User: The target is a DUF985 domain-containing protein, and the binder is an 89-residue minibinder.

Target sequence: MSKASSTPINPDQLIGKLGLQPHPEGGHFRETFRDNPPEGQQRASSTAIYYLLKAGERSHWHRVDATEVWHWYAGDPLRLSIAANDEDTPEHMTLGPNISAGERPQGIVRKDEWQAAEPLGAWTLVGCTVAPGFDFAGFELAPKDWQPGTTTK

Starting binder sequence: ESPAEFFERAGDFLKDVAETPEEYKALLKAMYAFNAYLVAVDEGASPEERRRKLEELIRALEEALSKLEGLSEERKREILEEAKSLLNQ

Modelled complex:
């Protein structure tokens, strides 16, 4: 049998091969690209990371001041959750390769929307691109036990 | 011990110390500075640029340590001095 699609992948080997570091919130990541800013400007034009999440790990609720695109690369599908503001019930989408089952390999999070993510199986590898590039001045991490959607109306 | 080995080990240790969003954000800033250092090495940056990135990384570590309430000041000093010794290779 050809091994390409049926070969088991060990997420710890991927972490090692891609040089991923622990993410303080959970999982493993690495920024692999930061597009140098145009002359006379401070913010990168775009940034990209790899991000690997195992079962039980998640990207906690956070928001950034730029559009972020999640790109599914490998593993099991990923739930991406988005809320436009603190009071909205989150909307969910499944990132994955099975388009006929309603999965999509890309998910778009608009500037200042809350976002969170978790794998739906053993592990997921994604890329995350941010444009204009990720900047900590515009990054907000929610408290560990907080989530959007406390409003019933 | 290489800078990469040190900061990978320190990151694993410090994430278990952090408790609040402010502490986690400070650690994440340090991990982004570590990523920038690794990218500079991978892209073949000059020794001067690699040193500049390492200095930025050490400053980010110092800031993160200053916010972590779960470590003694003595332990913070030990970690930071070890990090600074990487500049003397």
């Amino acid at each position: 049998m050809s091994k390409a699609s049926s070969t088991p992948i060990n997420p710890d080997q991927l972490i090692g091969k891609l040089g991923l570091q622990p993410h303080p919130e959970g999982g493993h990541f690495r920024e692999t690209f930061r597009d140098n800013p145009p002359e006379g400007q401070q913010r990168a034009s775009s940034t990209a990371i790899y991000y690997l999440l195992k079962a039980g790990e998640r990207s906690h609720w956070h928001r950034v001041d730029a559009t972020e695109v999640w790109h599914w690369y490998a593993g099991d599908p990923l739930r991406l959750s988005i809320a436009a503001n603190d009071e909205d019930t989150p909307e969910h989408m499944t990132l994955g390769p099975n388009i006929s089952a309603g999965e999509r390999p890309q998910g778009i999070v608009r500037k200042d929307e809350w976002q969170a993510a978790e794998p739906l199986g053993a592990w997921t590898l994604v890329g995350c691109t941010v444009a204009p590039g990720f900047d900590f001045a515009g990054f907000e991490l929610a408290p560990k036990d907080w989530q959007p959607g406390t409003t019933t109306k | 011990e290489s800078p990469a080995e040190f900061f990978e080990r320190a990151g694993d240790f410090l994430k278990d110390v952090a408790e609040t969003p402010e502490e986690y954000k400070a650690l994440l800033k340090a991990m982004y500075a570590f990523n920038a250092y690794l990218v500079a090495v991978d892209e073949g940056a000059s020794p001067e640029e690699r040193r500049r990135k390492l200095e930025e990384l050490i400053r980010a570590l110092e800031e993160a340590l200053s916010k972590l309430e779960g470590l003694s000041e003595e332990r913070k000093r030990e970690i930071l001095e070890e990090a600074k010794s990487l500049l003397n290779q």

What is the site like?

Model: It spans several strands and nearby loops. The target's Pro24, Phe29, Phe134, Phe136, Phe139 and Leu141 form a hydrophobic surface, beside a polar stretch with Gln21, Arg30 and Glu31. The binder lays its second helix across both. All structures and binding changes here are computed predictions, not laboratory measurements. Each mutant is built on the best design so far, called the template, and compared with it.

User: What is the net effect on binding when the starting design takes Y24V?

Model: A predicted net gain. The binder's Tyr24, early in helix 2, lies against the target's Pro24 and Leu141, while valine touches only Leu141. The smaller side chain may let the helix settle more comfortably, though the contacts alone do not explain the gain. Y24V joins the template.

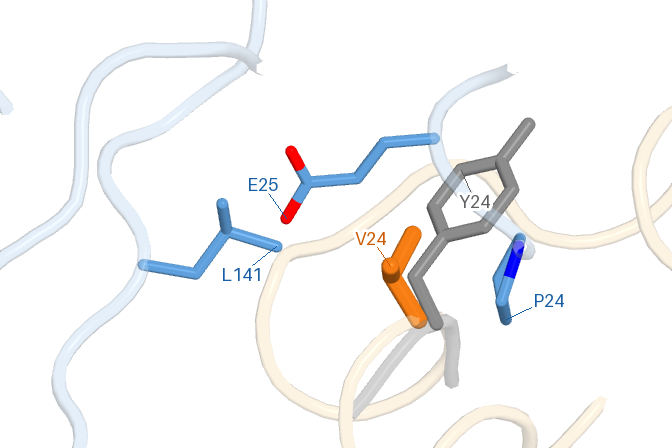
Y24V is shown with the old side chain in gray, the new one in orange, and the target's Pro24, Glu25 and Leu141 in blue. In every panel, a dashed line is a polar contact in that particular model; a bond that most other predictions lack is treated as absent in the text.

User: Would the Y32L+N35E mutant lose grip on the target?

Model: Yes, its predicted grip loosens greatly. In mid-helix 2, the binder's Tyr32 meets the target's Phe29, Glu31, Phe134 and Phe136, whereas leucine reaches only Phe29. Glutamate at binder position 35 keeps asparagine's hydrogen bond to the target's Glu31 backbone, but its packing shifts from Arg30 and Glu31 to Gln21 and Phe29. The lost ring or the added charge could be responsible, and this pair cannot separate them.

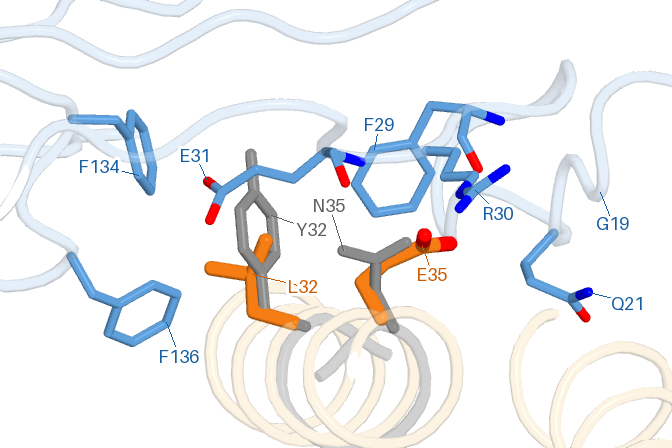
Y32L+N35E is shown with target residues including Gln21, Phe29, Glu31, Phe134 and Phe136.

User: Is D42V expected to keep, gain or lose binding?

Model: It is expected to lose a great deal. The binder's Asp42, late in helix 2, forms a salt bridge with the target's Arg30. Valine has no charge and finds no lasting contact, which suggests that the charge pair secures this end of the helix.

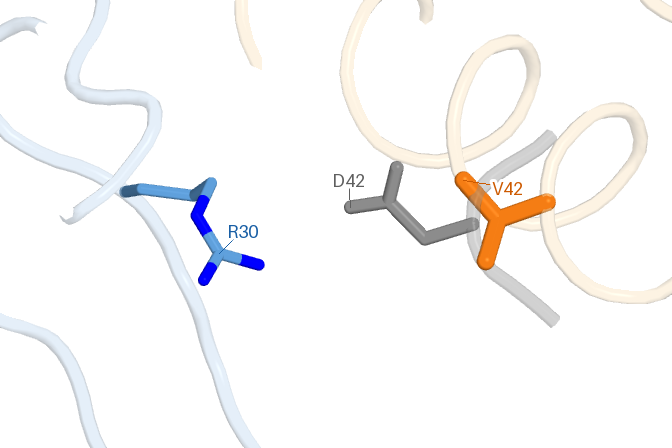
D42V is shown with the target's Arg30.

User: What is the net effect of putting K25W into the template?

Model: A large net loss in modelled binding. The binder's Lys25, in helix 2, rests against the target's Phe136 and Phe139 and hydrogen-bonds to the backbone of each. Tryptophan keeps the packing but drops the bond to Phe139. Lysine's flexible chain and amino tip can probably bridge backbone oxygens in a way that a rigid ring cannot.

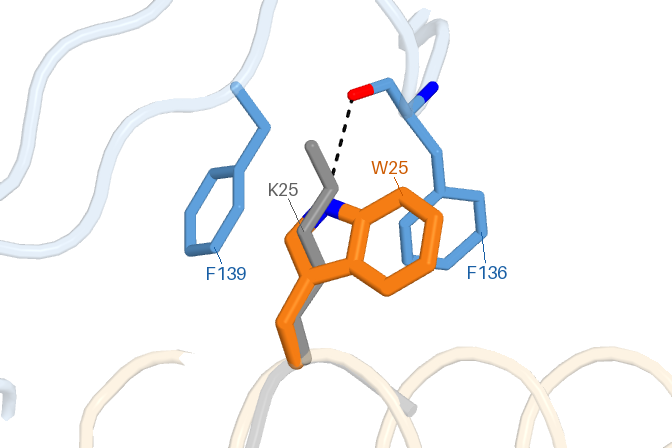
K25W is shown with the target's Phe136 and Phe139.

User: Would E8I loosen the binder's grip?

Model: Yes, the grip is predicted to loosen. The binder's Glu8, in helix 1, only grazes the target's Gln21 and Pro22. Isoleucine settles against Gln21, while the binder's Leu38 loses its contact with that same residue. A branched hydrophobic group may be an awkward neighbour for this polar side chain.

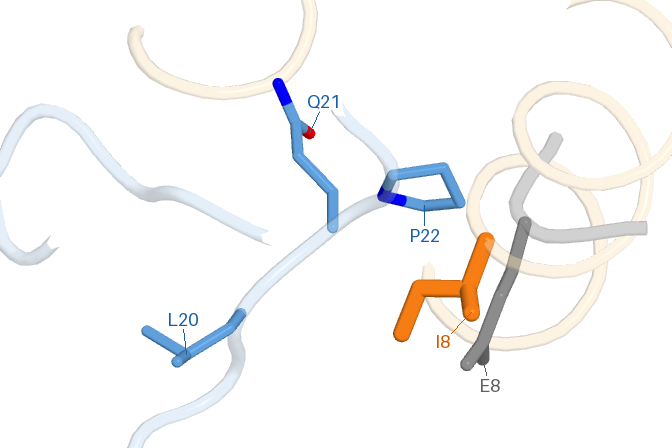
E8I is shown with the target's Leu20, Gln21 and Pro22.

User: Should K25Y keep, gain or lose binding?

Model: It is predicted to lose heavily. Like tryptophan, tyrosine lies against the target's Phe136 and Phe139 and bonds to the Phe136 backbone, but lacks lysine's bond to Phe139. With both rings faring alike, that bond or lysine's charge seems more valuable than extra aromatic surface.

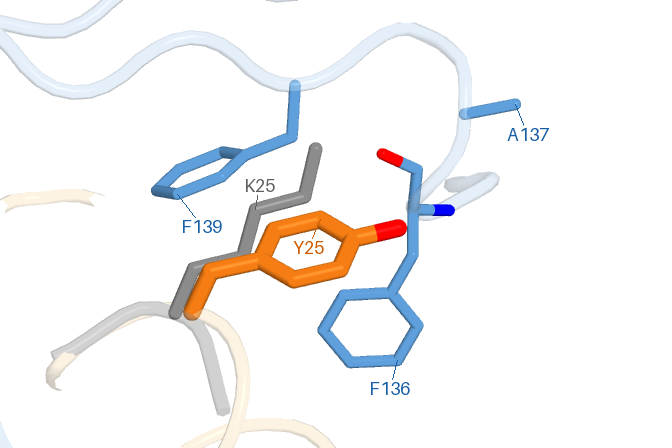
K25Y is shown with the target's Phe136, Ala137 and Phe139.

User: What does L27H do to binding overall?

Model: It gives a computed net loss. The binder's Leu27, in helix 2, touches the target's Pro24, and so does histidine. The partner is unchanged, so the cause is uncertain, but a polar imidazole plausibly suits proline's nonpolar ring less well than leucine does.

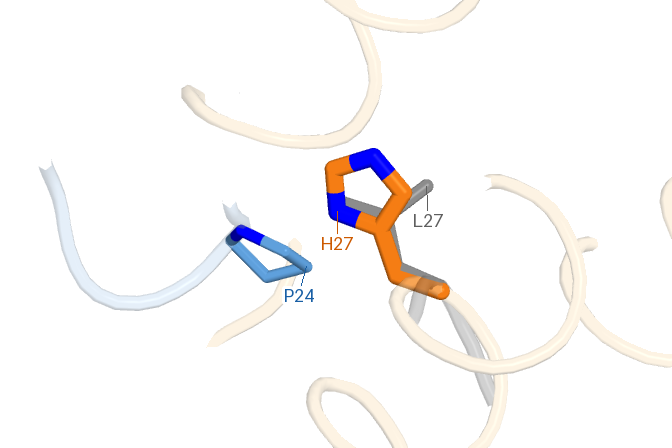
L27H is shown with the target's Pro24.

User: If N35S were made, would the binder lose grip?

Model: No, its predicted grip stays about the same. Like asparagine, serine contacts the target's Arg30 and Glu31 and hydrogen-bonds to the Glu31 backbone, so a small polar residue appears sufficient. Elsewhere contacts come and go: the binder's Tyr32 reaches the target's Ile49, for example, while the binder's Met31 leaves the target's Pro24. The template keeps Asn35.

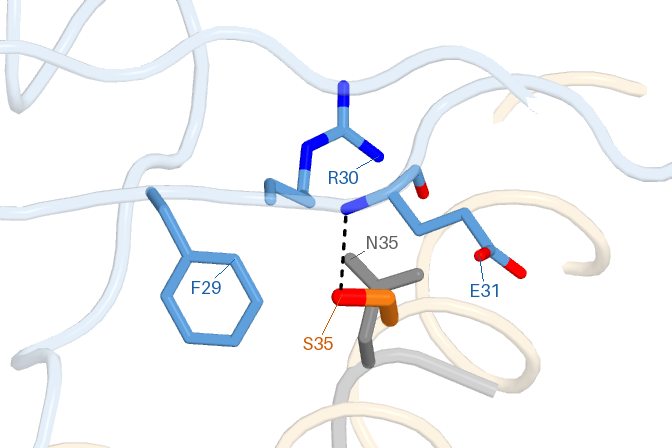
N35S is shown with the target's Phe29, Arg30 and Glu31.

User: What is the net effect when the template takes V39N?

Model: A large net gain in predicted binding. The binder's Val39, in helix 2, hardly reaches the target's Arg30 and Glu31. Asparagine hydrogen-bonds to Arg30 and to the Glu31 backbone, and the binder's Leu38 now also leans on that arginine. An amide can both donate and accept hydrogen bonds, which probably suits this polar strand. The template now carries Y24V+V39N.

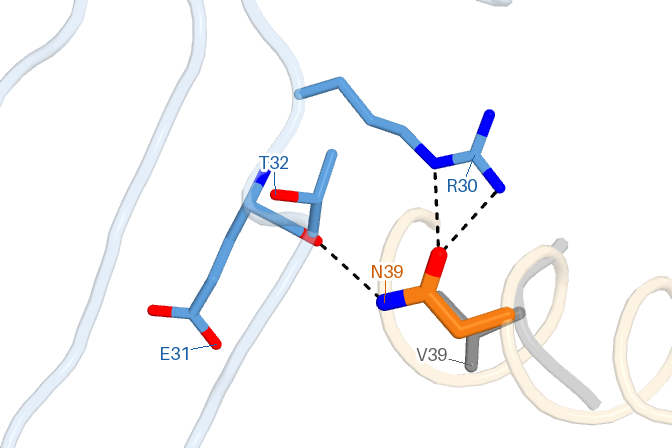
V39N is shown with the target's Arg30, Glu31 and Thr32.

User: Would M31F+N39L lose grip on the target?

Model: Yes, the modelled grip loosens sharply. The binder's Met31, in helix 2, contacts the target's Pro22, Pro24 and Phe29, and phenylalanine gives up Pro24. Leucine at binder position 39 touches the target's Thr32 but cannot make asparagine's hydrogen bonds to Arg30 and the Glu31 backbone. Their loss is a likely contributor, given V39N, although the share due to M31F is unknown.

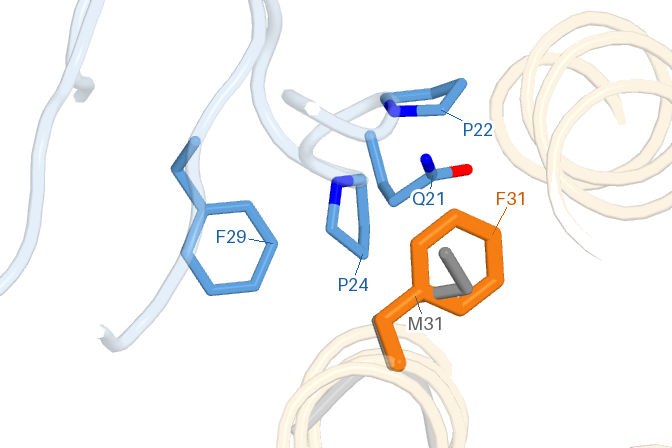
M31F is shown with the target's Gln21, Pro22, Pro24 and Phe29.

User: Is K29F likely to keep, gain or lose binding?

Model: It is expected to lose binding. The binder's Lys29, in helix 2, sits against the target's Phe136, and phenylalanine does the same without finding another partner. The contacts do not explain the loss, though removing a positive charge may play a part.

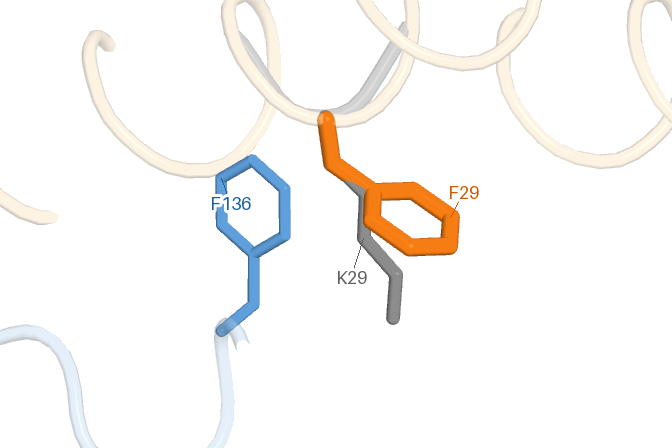
K29F is shown with the target's Phe136.

User: What is the net result of E8S+P21L?

Model: A large predicted loss of binding. Serine at binder position 8 hydrogen-bonds to the target's Gln21, which glutamate only brushes. At the start of helix 2, the binder's Pro21 meets the target's Leu141 and Pro143, while leucine meets Glu140 and Leu141. Packing is also lost between binder Lys25 and target Phe136, and between binder Leu27 and target Pro24. The helix may sit differently, but neither mutation can be blamed alone.

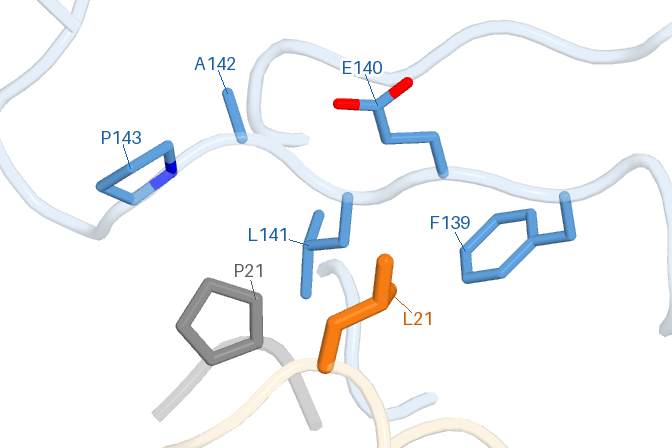
P21L is shown with target residues including Glu140, Leu141 and Pro143.

User: Would the E8G mutant lose grip?

Model: No, its computed grip is about unchanged. Glycine, like glutamate, makes only glancing contact with the target's Gln21 and Pro22. The glutamate side chain thus seems dispensable, and the E8I result probably reflects what isoleucine adds. The template retains Glu8.

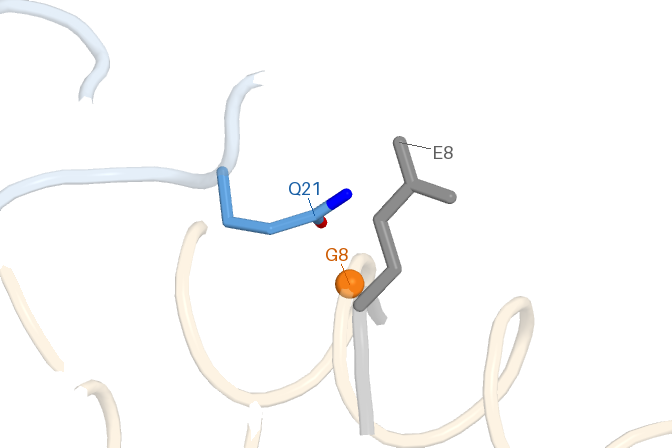
E8G is shown with the target's Gln21.

User: Is D42P expected to keep, gain or lose binding?

Model: It is expected to lose binding. Proline removes the salt bridge to the target's Arg30 and makes no stable contact in return. It may also strain the helix, but the missing charge pair is what it shares with D42V. The drop is smaller here, though the templates differ, so the two replacements cannot be ranked directly.

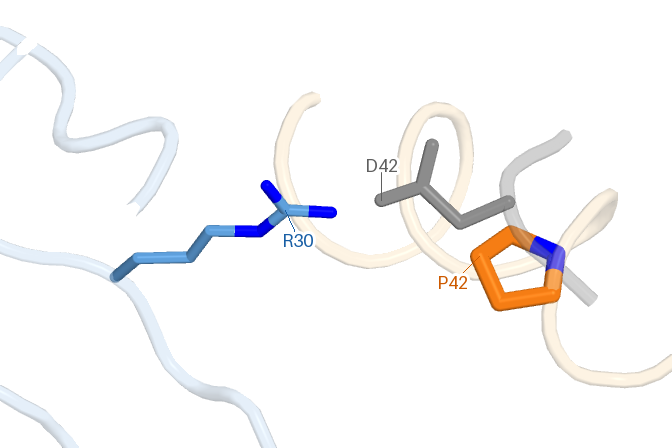
D42P is shown with the target's Arg30.

User: What is the net effect of adding L38Q+L57A to the template?

Model: A net gain in predicted binding. The binder's Leu38, in helix 2, contacts the target's Gln21 and Arg30. Glutamine stays against Arg30 and adds a hydrogen bond to the target's Gly19 backbone, while the backbones of the binder's Ala4 and Glu8 now bond to the target's Gln21. Binder position 57, in helix 3, has no persistent target contact as leucine or alanine. The new polar bonds are a plausible cause, but L57A could act through the binder's own packing. Both mutations enter the template.

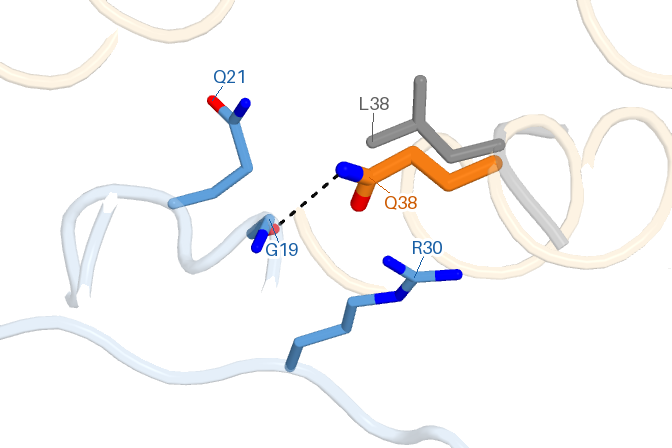
L38Q is shown with the target's Gly19, Gln21 and Arg30.

User: If Y32H were made, would the grip loosen?

Model: No, it is predicted to stay about the same. Histidine preserves tyrosine's contacts with the target's Phe29, Glu31, Phe134 and Phe136. Leucine loses most of these in Y32L+N35E, so a flat aromatic ring may be what fits here. Tyr32 stays in the template.

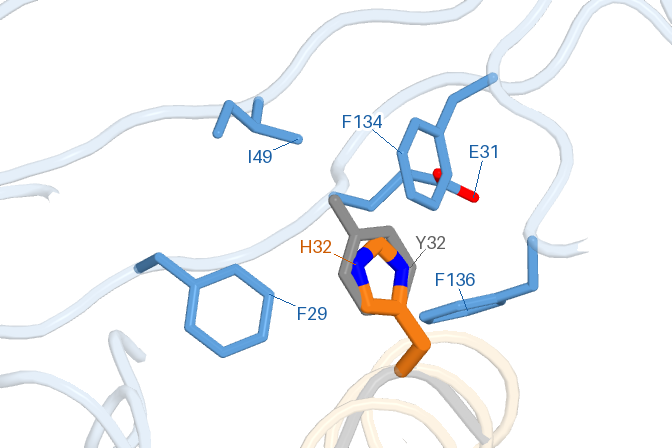
Y32H is shown with the target's Phe29, Glu31, Ile49, Phe134 and Phe136.

User: Should F7G+A18R keep, gain or lose binding?

Model: A large loss is predicted. Binder position 7, in helix 1, only skims the target's Gln21 and Pro22 as either residue. In the following loop, the binder's Ala18 bonds through its backbone to the target's Lys144, whereas arginine bonds to the target's Pro24 backbone. The binder's Glu8 gains a bond to the target's His28, but its Ala4, Asp12 and Lys15 lose contacts. Glycine may destabilize helix 1, or arginine may displace the loop, and the two effects cannot be told apart.

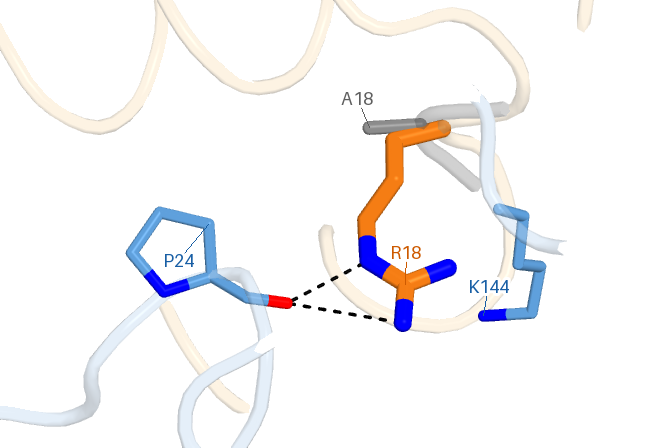
A18R is shown with the target's Pro24 and Lys144.

User: Which design is best overall?

Model: The one carrying Y24V+L38Q+V39N+L57A. It is predicted to bind far better than the start, and its interface is modelled with confidence.

Final binder sequence: ESPAEFFERAGDFLKDVAETPEEVKALLKAMYAFNAYQNAVDEGASPEERRRKLEEAIRALEEALSKLEGLSEERKREILEEAKSLLNQ

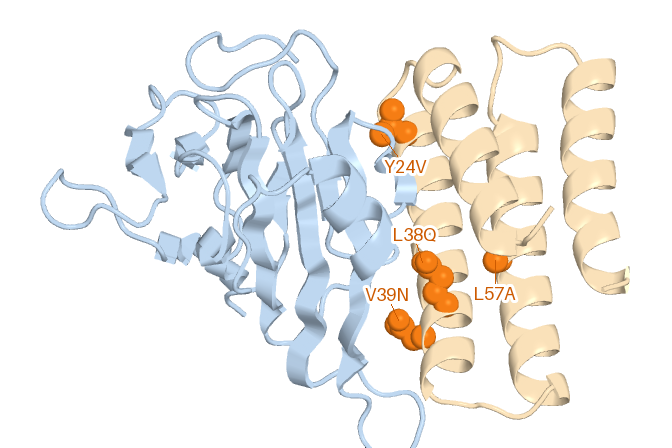
The final complex is shown with the target in pale blue, the binder in pale orange, and side chains that differ from the start as orange spheres.

User: What does this target want from a binder?

Model: The predictions favor an interface carried by helix 2, with its chemistry matched to each half of the site. Against the target's prolines, phenylalanines and Leu141, they favor a binder with compact Val24, nonpolar Leu27, and tyrosine or histidine at position 32. The binder's Pro21, Leu28 and Met31 also pack there, though none is tested alone. Lysine is preferred at binder positions 25 and 29, with Lys25 bonding to the target's backbone.

Along the target's Arg30 and Glu31, they favor polar binder residues: asparagine or serine at 35, asparagine at 39, and aspartate at 42 for the salt bridge. Glutamine at 38 is favored in combination with alanine at 57.

They disfavor aromatic replacements for the binder's Lys25 and Lys29, histidine at 27, isoleucine at 8, and valine or proline at 42. More hydrophobic bulk is no sure route to better predicted binding, especially where it costs a hydrogen bond or a charge pair.